# Side-chain swaps in a minibinder against a DUF305 domain-containing protein

The target is a DUF305 domain-containing protein: MHDMAQKTMDMQTKDRAELDKWVQAHAGEQGGQANPFAEMEATMSQKMMAATGANADQTWARKMIEHHQGSIDMSKRVLQDAKDPEIRRMAQKTIDMQTKEIAELQSKLGG

The starting minibinder is: MSELSERALLFLEARERKLKEARRIIKRGEENGNIRDAVYKVRGILRQADSNMMVVLFVLEEEER

Backbone model:
Amino acid sequence: MHDMAQKTMDMQTKDRAELDKWVQAHAGEQGGQANPFAEMEATMSQKMMAATGANADQTWARKMIEHHQGSIDMSKRVLQDAKDPEIRRMAQKTIDMQTKEIAELQSKLGG
Amino acid sequence: MSELSERALLFLEARERKLKEARRIIKRGEENGNIRDAVYKVRGILRQADSNMMVVLFVLEEEER
């Protein structure tokens, strides 16, 4: 891994932590509810780790399908619970785009 | 740079876009007072950003083989 990529990862890790602090400071806005996406992310991660194929390209495609499916599932949960029209629109757009990308990845695997 | 390294960079860029999106949603929620929906959406986005990193790490492990 190149030095530039490592610096980017380090900066993103810091950004991720800062955003998490904001979320934790405002968690009471959801009634003290535990993070509803934790189980979904854990399931997606497990499926991504287990997804393999005959070669690196197929393995990459299978992991990407699981990644996109998890993102779709999380976005559907947003549509179920969020009321802000813009947030709902963004969630629907993610579903539409990721569904299309899954179909493209499946086509590459099917040949 | 290999094709696998290019895939990793694409996912780092995708992760960066997710983190920027989260910041925009936070700003919107703070401006319009709809913090509940902002927290909800940001939690999902951060999990998606985490999965982008998993893809990066997978690609880099394959490159080491």
């Amino acid at each position: 891994m190149h030095d530039m990529a490592q610096k980017t990862m380090d900066m993103q890790t810091k950004d991720r932590a800062e955003l998490d602090k904001w979320v934790q400071a405002h968690a009471g806005e959801q009634g003290g509810q535990a993070n509803p996406f934790a189980e979904m992310e854990a399931t997606m991660s497990q499926k991504m780790m287990a997804a393999t194929g005959a070669n690196a390209d197929q393995t990459w495609a299978r992991k990407m399908i699981e990644h996109h499916q998890g993102s779709i599932d999380m976005s559907k949960r947003v549509l179920q619970d969020a009321k802000d029209p813009e947030i709902r629109r963004m969630a629907q757009k993610t579903i539409d785009m990721q569904t299309k990308e899954i179909a493209e990845l499946q086509s590459k695997l099917g040949g | 740079m290999s094709e696998l390294s290019e895939r990793a960079l694409l996912f780092l860029e995708a992760r960066e876009r997710k983190l920027k999106e989260a910041r925009r949603i936070i700003k919107r929620g703070e401006e319009n007072g709809n913090i509940r929906d902002a927290v909800y959406k940001v939690r999902g986005i951060l999990r998606q950003a985490d999965s982008n990193m998993m893809v990066v790490l997978f690609v880099l492990e394959e490159e080491e083989r």

All structures and changes in binding described here come from computation, not measurement.

## Trial 1: Leu19 to Gln, Asp37 to Asn

Here Leu19 to Gln and Asp37 to Asn are examined, and predicted binding is diminished. Originally, binder Leu19 lies against target Gln12, Arg16 and Leu19, while binder Asp37 meets target Asp84. The variant cannot be placed reliably, so its contacts are unknown. A polar amide may suit the target's leucine poorly.

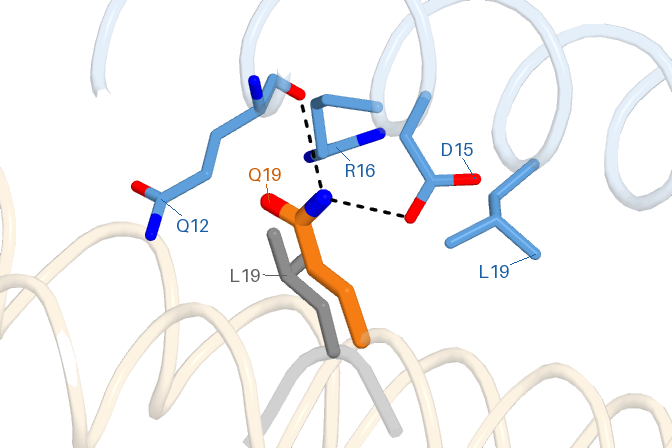
Leu19 to Gln, with the old side chain gray, the new one orange, and target Gln12, Asp15, Arg16 and Leu19 blue. Here and below, any dashes link polar atoms that lie close in one sampled model; only those that persist from model to model count as bonds in the text.

## Trial 2: Leu19 to Pro, Arg28 to Lys, Arg36 to Met, Leu46 to Met

These four swaps greatly reduce predicted affinity. Beforehand, binder Arg28 forms a salt bridge with target Asp84, binder Leu46 touches target Arg16 and Leu19, and binder Arg36 is peripheral. No dependable pose emerges afterward. Proline is a plausible culprit because it disrupts helices, but it is not tested alone.

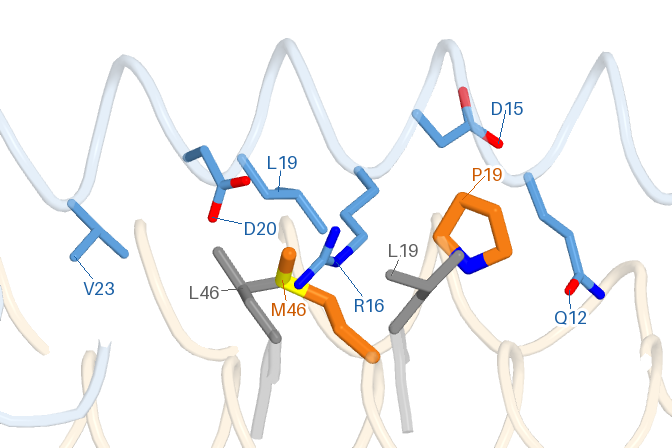
Leu46 to Met and Leu19 to Pro near target Arg16 and Leu19.

## Trial 3: Leu19 to Trp, Glu30 to Leu, Asp37 to Trp, Val59 to Glu

According to the prediction, this variant binds far worse than the starting design, which remains the current lead. Leucine cannot reproduce binder Glu30's hydrogen bond to target Trp22, and glutamate puts a charge where binder Val59 meets target Trp60. Either could hurt, as could the bulky tryptophans, but the new pose is too uncertain to tell.

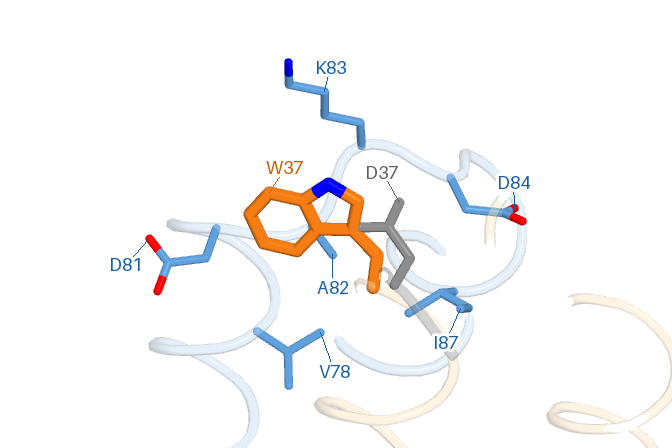
Asp37 to Trp, overlaid on the earlier pose, near target Asp84 and Ile87.

## Trial 4: Met53 to Arg, Phe58 to Trp

As modelled, this pair may well bind far more tightly, and it becomes the current lead. Binder Met53 rests on target Met9, whereas arginine only grazes target Met9 and Thr13. Binder Trp58 keeps phenylalanine's contacts with target Trp60 and Lys63 but loses Thr59. The larger ring may cover that patch better, although the contacts do not clearly explain the gain.

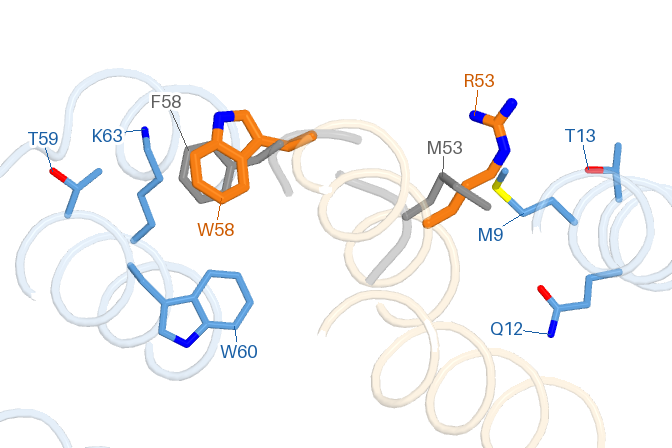
Phe58 to Trp and Met53 to Arg near target Met9, Trp60 and Lys63.

## Trial 5: Phe11 to Leu, Lys41 to Ile

Together, these swaps are expected to make the design bind worse. At binder position 11, leucine keeps target Met64 but no longer reaches Trp60. At binder position 41, isoleucine trades target Val78 for Met90 while retaining Ile87. The repacking may fit less well, though neither swap can be singled out.

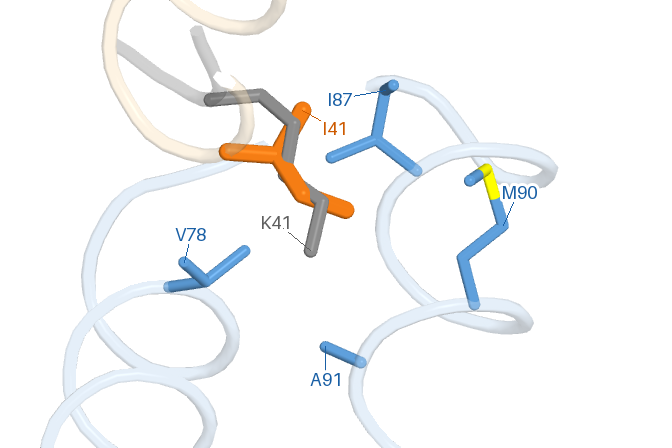
Lys41 to Ile near target Val78, Ile87 and Met90.

## Trial 6: Arg15 to Ala, Tyr40 to Met

This variant's computed grip is much looser than before. Binder Ala15 gives up hydrogen bonds to target Gln12 and the Met9 backbone. Binder Tyr40 spans target Gln30, Phe37 and Val78 and hydrogen-bonds to Arg77 and Asp81, while methionine reaches only target Asp81 and Ala82. Thinning both patches without enough compensation may explain the drop, which does not make either original residue essential.

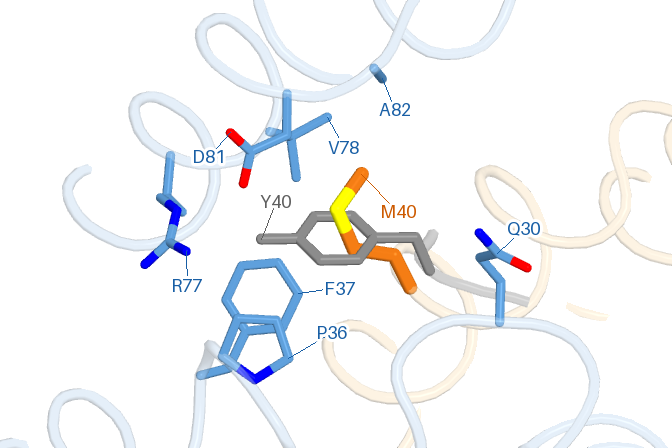
Tyr40 to Met near target Phe37, Arg77, Asp81 and Ala82.

## Trial 7: Ala8 to Leu, Leu19 to Phe, Ile35 to Val, Tyr40 to Phe

Here four hydrophobic replacements are examined, and modelled binding is diminished. Binder Leu8 hardly reaches the target, and binder Val35 keeps isoleucine's partners. Binder Phe19 exchanges target Arg16 for Asp15, while binder Phe40 lacks the hydroxyl that bonds to target Arg77 and Asp81. Hydrogen bonds also disappear elsewhere, leaving the cause unresolved.

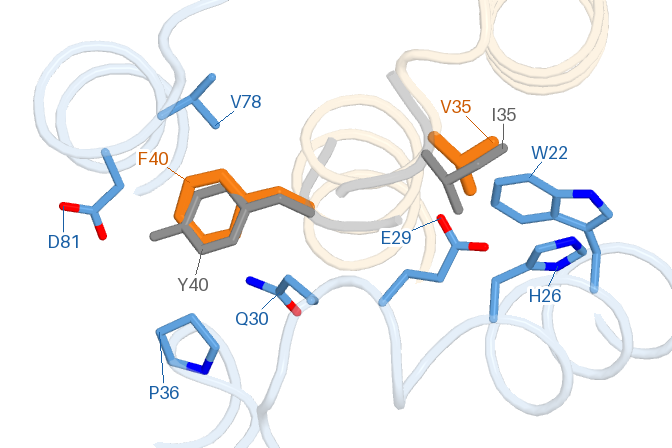
Tyr40 to Phe and Ile35 to Val near target Trp22, His26 and Asp81.

## Trial 8: Val39 to Ile, Ser51 to Ala

This double swap reduces predicted affinity. Binder Ile39 meets the same target residues as valine: Trp22, His26 and Gln30. Binder Ala51 sits against target Met44, Met48 and His67 but cannot make serine's hydrogen bond to that histidine. Losing this bond may contribute.

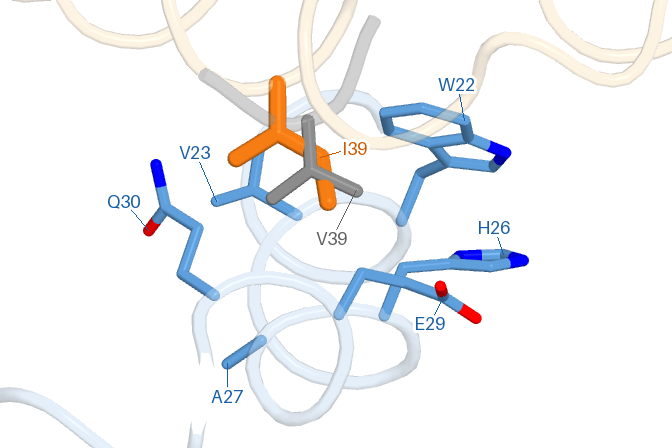
Val39 to Ile near target Trp22, His26 and Gln30.

## Trial 9: Phe11 to Asn, Tyr40 to Ala, Gly44 to Val, Met54 to Tyr

According to the prediction, this variant binds better, and all four swaps join the current lead. Binder Asn11 only brushes target Trp60 and Met64, and binder Ala40 retains just target Phe37. In exchange, binder Val44 nestles against target Phe37 and Met74, which glycine scarcely reaches. Binder Tyr54 keeps target Met48, trades Ser45 for Met49 and hydrogen-bonds to Lys63. These additions plausibly outweigh the two lost rings.

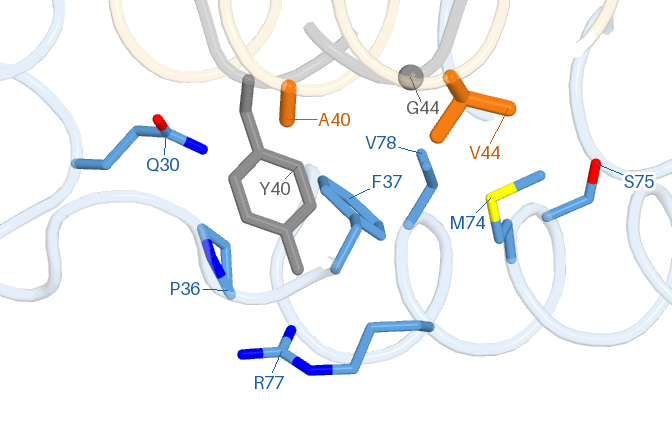
Tyr40 to Ala and Gly44 to Val near target Phe37 and Met74.

## Trial 10: Arg47 to Gln, Asn52 to Tyr

As modelled, this pair may well bind about as tightly as the current lead, which stays. Binder Gln47 retains target Glu41 and Met74 but loses Met44. Binder Tyr52 reaches target Met64 and hydrogen-bonds to His67, which asparagine only skims. The changes may cancel, or both may matter little.

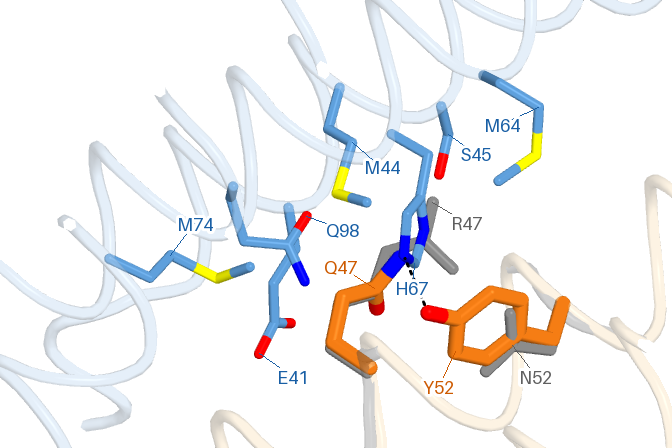
Arg47 to Gln and Asn52 to Tyr near target Glu41, Met44 and His67.

## Trial 11: Ile35 to Tyr, Val55 to Ile

These swaps are predicted to make the design bind far worse. Binder Tyr35 keeps target Trp22 and His26 but loses Glu29, and binder Ile55 still meets target Met64. However, the whole binder shifts. Its Arg7 loses target Asp57 and Trp60, while its Glu21 and Asp37 approach like charges on target Glu86 and Asp84. That rearrangement may matter more than either side chain's local fit.

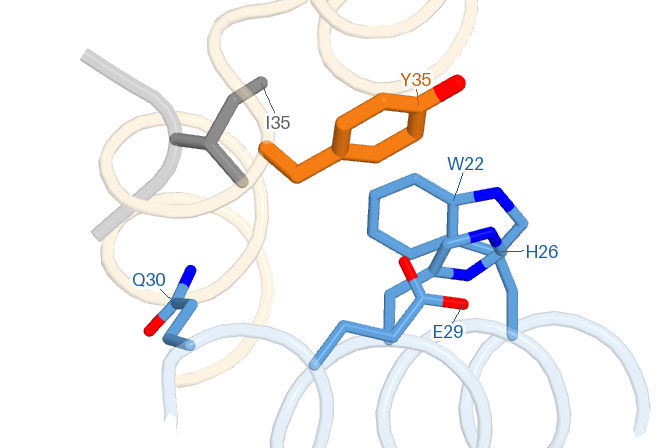
Ile35 to Tyr near target Trp22, His26, Glu29 and Gln30.

## Trial 12: Asn32 to Asp, Trp58 to Tyr

This variant's predicted grip is much looser than before. Binder Asn32 hydrogen-bonds to target Asp84, whereas aspartate finds no stable partner, perhaps through repulsion. Binder Tyr58 keeps target Trp60 and bonds to Lys108, but abandons Ala56, Thr59 and Lys63. Either change could be costly.

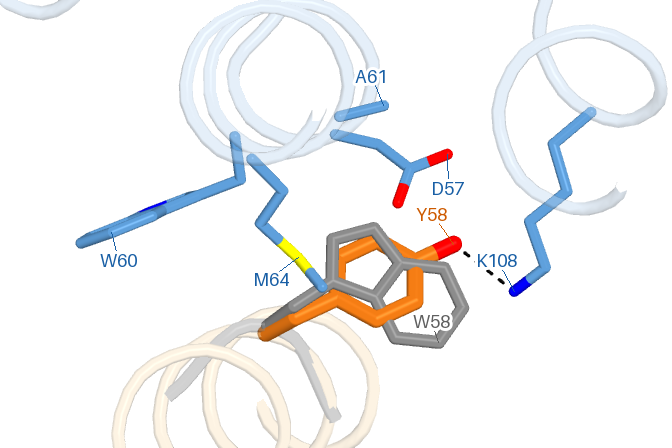
Trp58 to Tyr near target Trp60 and Lys108, with the old binder overlaid on the new pose.

## Trial 13: Arg15 to Ala, Val55 to Ile

Here Arg15 to Ala and Val55 to Ile are examined. Predicted binding is enhanced, and both enter the current lead. Binder Ala15 again sacrifices hydrogen bonds to target Met9 and Gln12, though binder Arg53 picks up the Met9 backbone. Binder Ile55 extends valine's contact with target Met64 to Met48 and Lys63, possibly filling space better. Both swaps appear earlier in losing pairs, so context seems to matter.

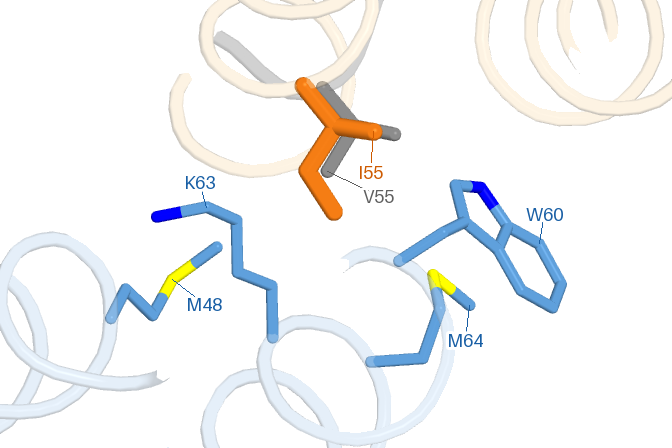
Val55 to Ile near target Met48, Lys63 and Met64.

## Trial 14: Ile25 to Ala, Arg47 to Gln

This pair reduces computed affinity. Binder Ile25 leans on target Met90, which alanine can hardly reach. Binder Gln47 preserves arginine's contacts with target Glu41, Met44 and Met74. Lost hydrophobic contact at position 25 is therefore the likelier cause, though it is not isolated.

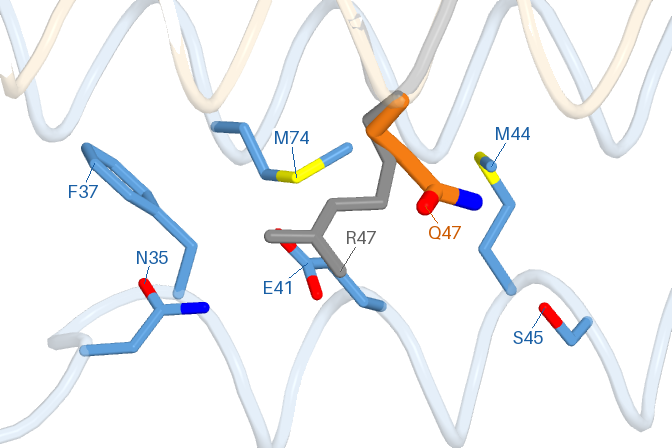
Arg47 to Gln near target Glu41, Met44 and Met74.

## Trial 15: Arg47 to Gln, Asn52 to Tyr

According to the prediction, this pair, now made on the updated lead, leaves binding about the same and is not kept. Binder Gln47 adds a hydrogen bond to target Ser45, and binder Tyr52 adds one to target His67. Such bonds may merely repay the cost of displacing water.

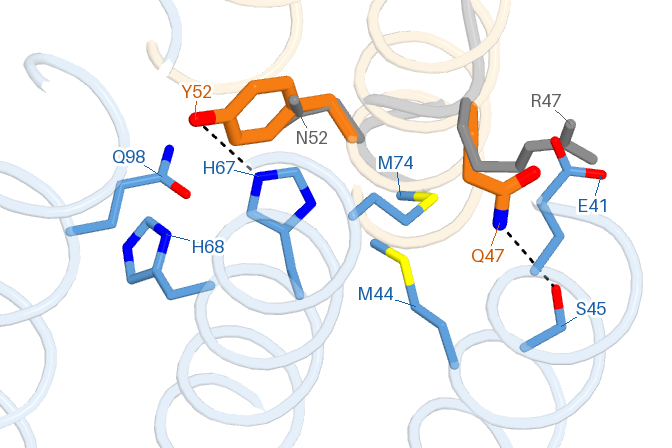
Arg47 to Gln and Asn52 to Tyr near target Ser45 and His67.

## Trial 16: Ala38 to Ile, Arg43 to Tyr

As modelled, this variant may well bind far less tightly than the current lead. Binder Ile38 makes fuller contact with target Ile87 than alanine does. Binder Tyr43 leaves target Val23 and hydrogen-bonds to Asn35 and Glu41. Meanwhile, binder Asn32 and Gln48 lose their bonds to target Asp84 and Ser71, suggesting that the new shapes disturb the wider fit.

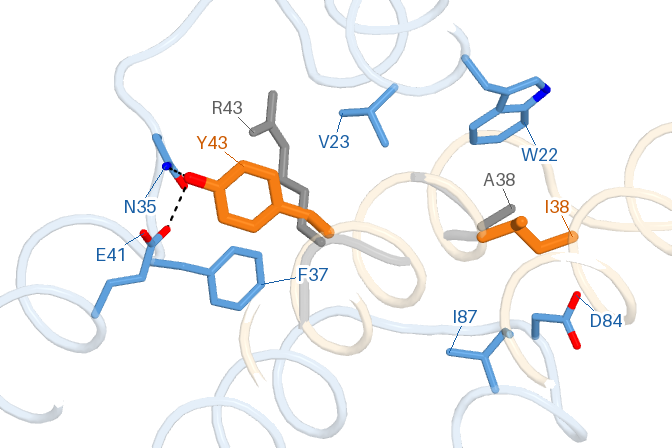
Arg43 to Tyr and Ala38 to Ile near target Asn35, Glu41 and Ile87.

## Trial 17: Ile35 to Tyr, Asn52 to Tyr

The two tyrosines are expected to make little difference to binding, so the current lead stays. Binder Tyr35 adds target Glu29 to isoleucine's partners, Trp22 and His26. Binder Tyr52 again meets target Met64 and bonds to His67. The extra contacts bring no evident benefit.

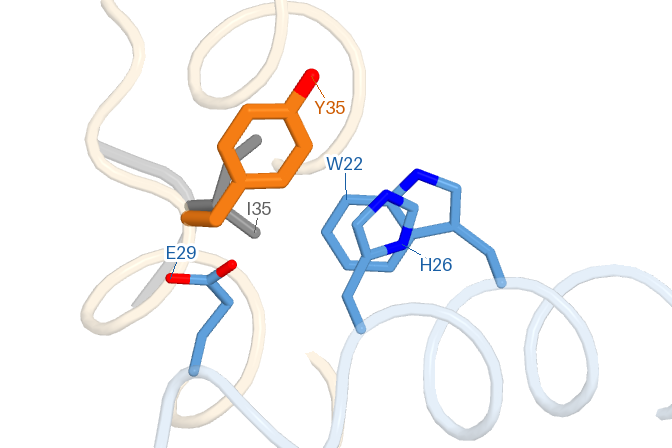
Ile35 to Tyr near target Trp22, His26 and Glu29.

## Trial 18: Ile35 to Tyr, Ile45 to Leu

This variant's modelled grip is about as tight as before, and it is not carried forward. Binder Tyr35 keeps target Trp22 and His26, while neither side chain at binder position 45 steadily engages the target. That is consistent with both swaps being tolerated.

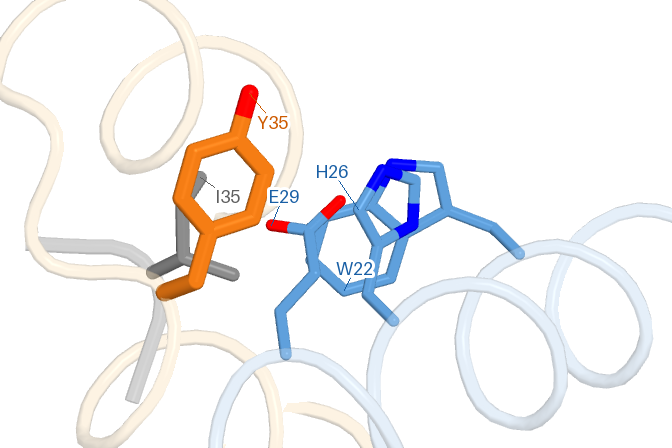
Ile35 to Tyr beside target Trp22, His26 and Glu29.

## The resulting design and what the predictions favor

The best design comes from trial 13 and is predicted to bind far better than the start. It carries Phe11 to Asn, Arg15 to Ala, Tyr40 to Ala, Gly44 to Val, Met53 to Arg, Met54 to Tyr, Val55 to Ile and Phe58 to Trp.

Its sequence is: MSELSERALLNLEAAERKLKEARRIIKRGEENGNIRDAVAKVRVILRQADSNRYIVLWVLEEEER

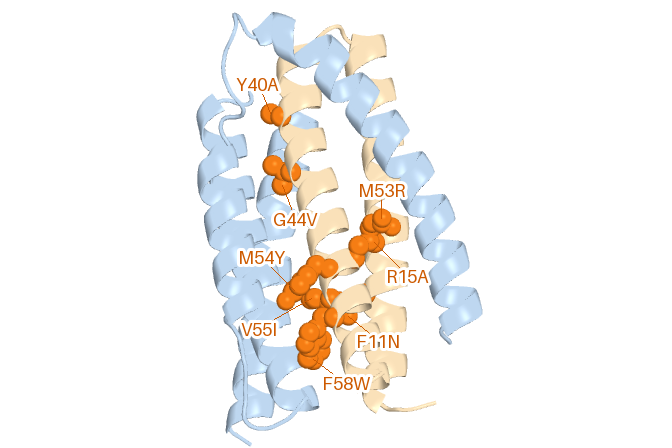
The final complex, with the target pale blue, the binder pale orange and side chains that differ from the start as orange spheres.

The predictions favor covering the target's methionine-rich surface with hydrophobic and aromatic side chains from the binder's second helix. That means Val44 against target Phe37 and Met74, Tyr54 and Ile55 around target Met48 and Lys63, and Trp58 against target Trp60. On the first helix, they favor keeping aliphatic Leu19 and Ile25 against target Leu19 and Met90. Because swaps always come in groups, these individual preferences are inferences.

The favored polar contacts are hydrogen bonds from binder Asn32 to target Asp84, Gln48 to target Ser71, Ser51 to target His67, and Arg53 to target Met9, Gln12 and Thr13. Binder positions 35, 47 and 52 can tolerate alternatives in some combinations, and positions 11, 15 and 40 can shrink when packing improves elsewhere.

The predictions argue against proline within a helix, extra negative charge near target Asp84, and combinations that add local bulk while unsettling the rest of the interface.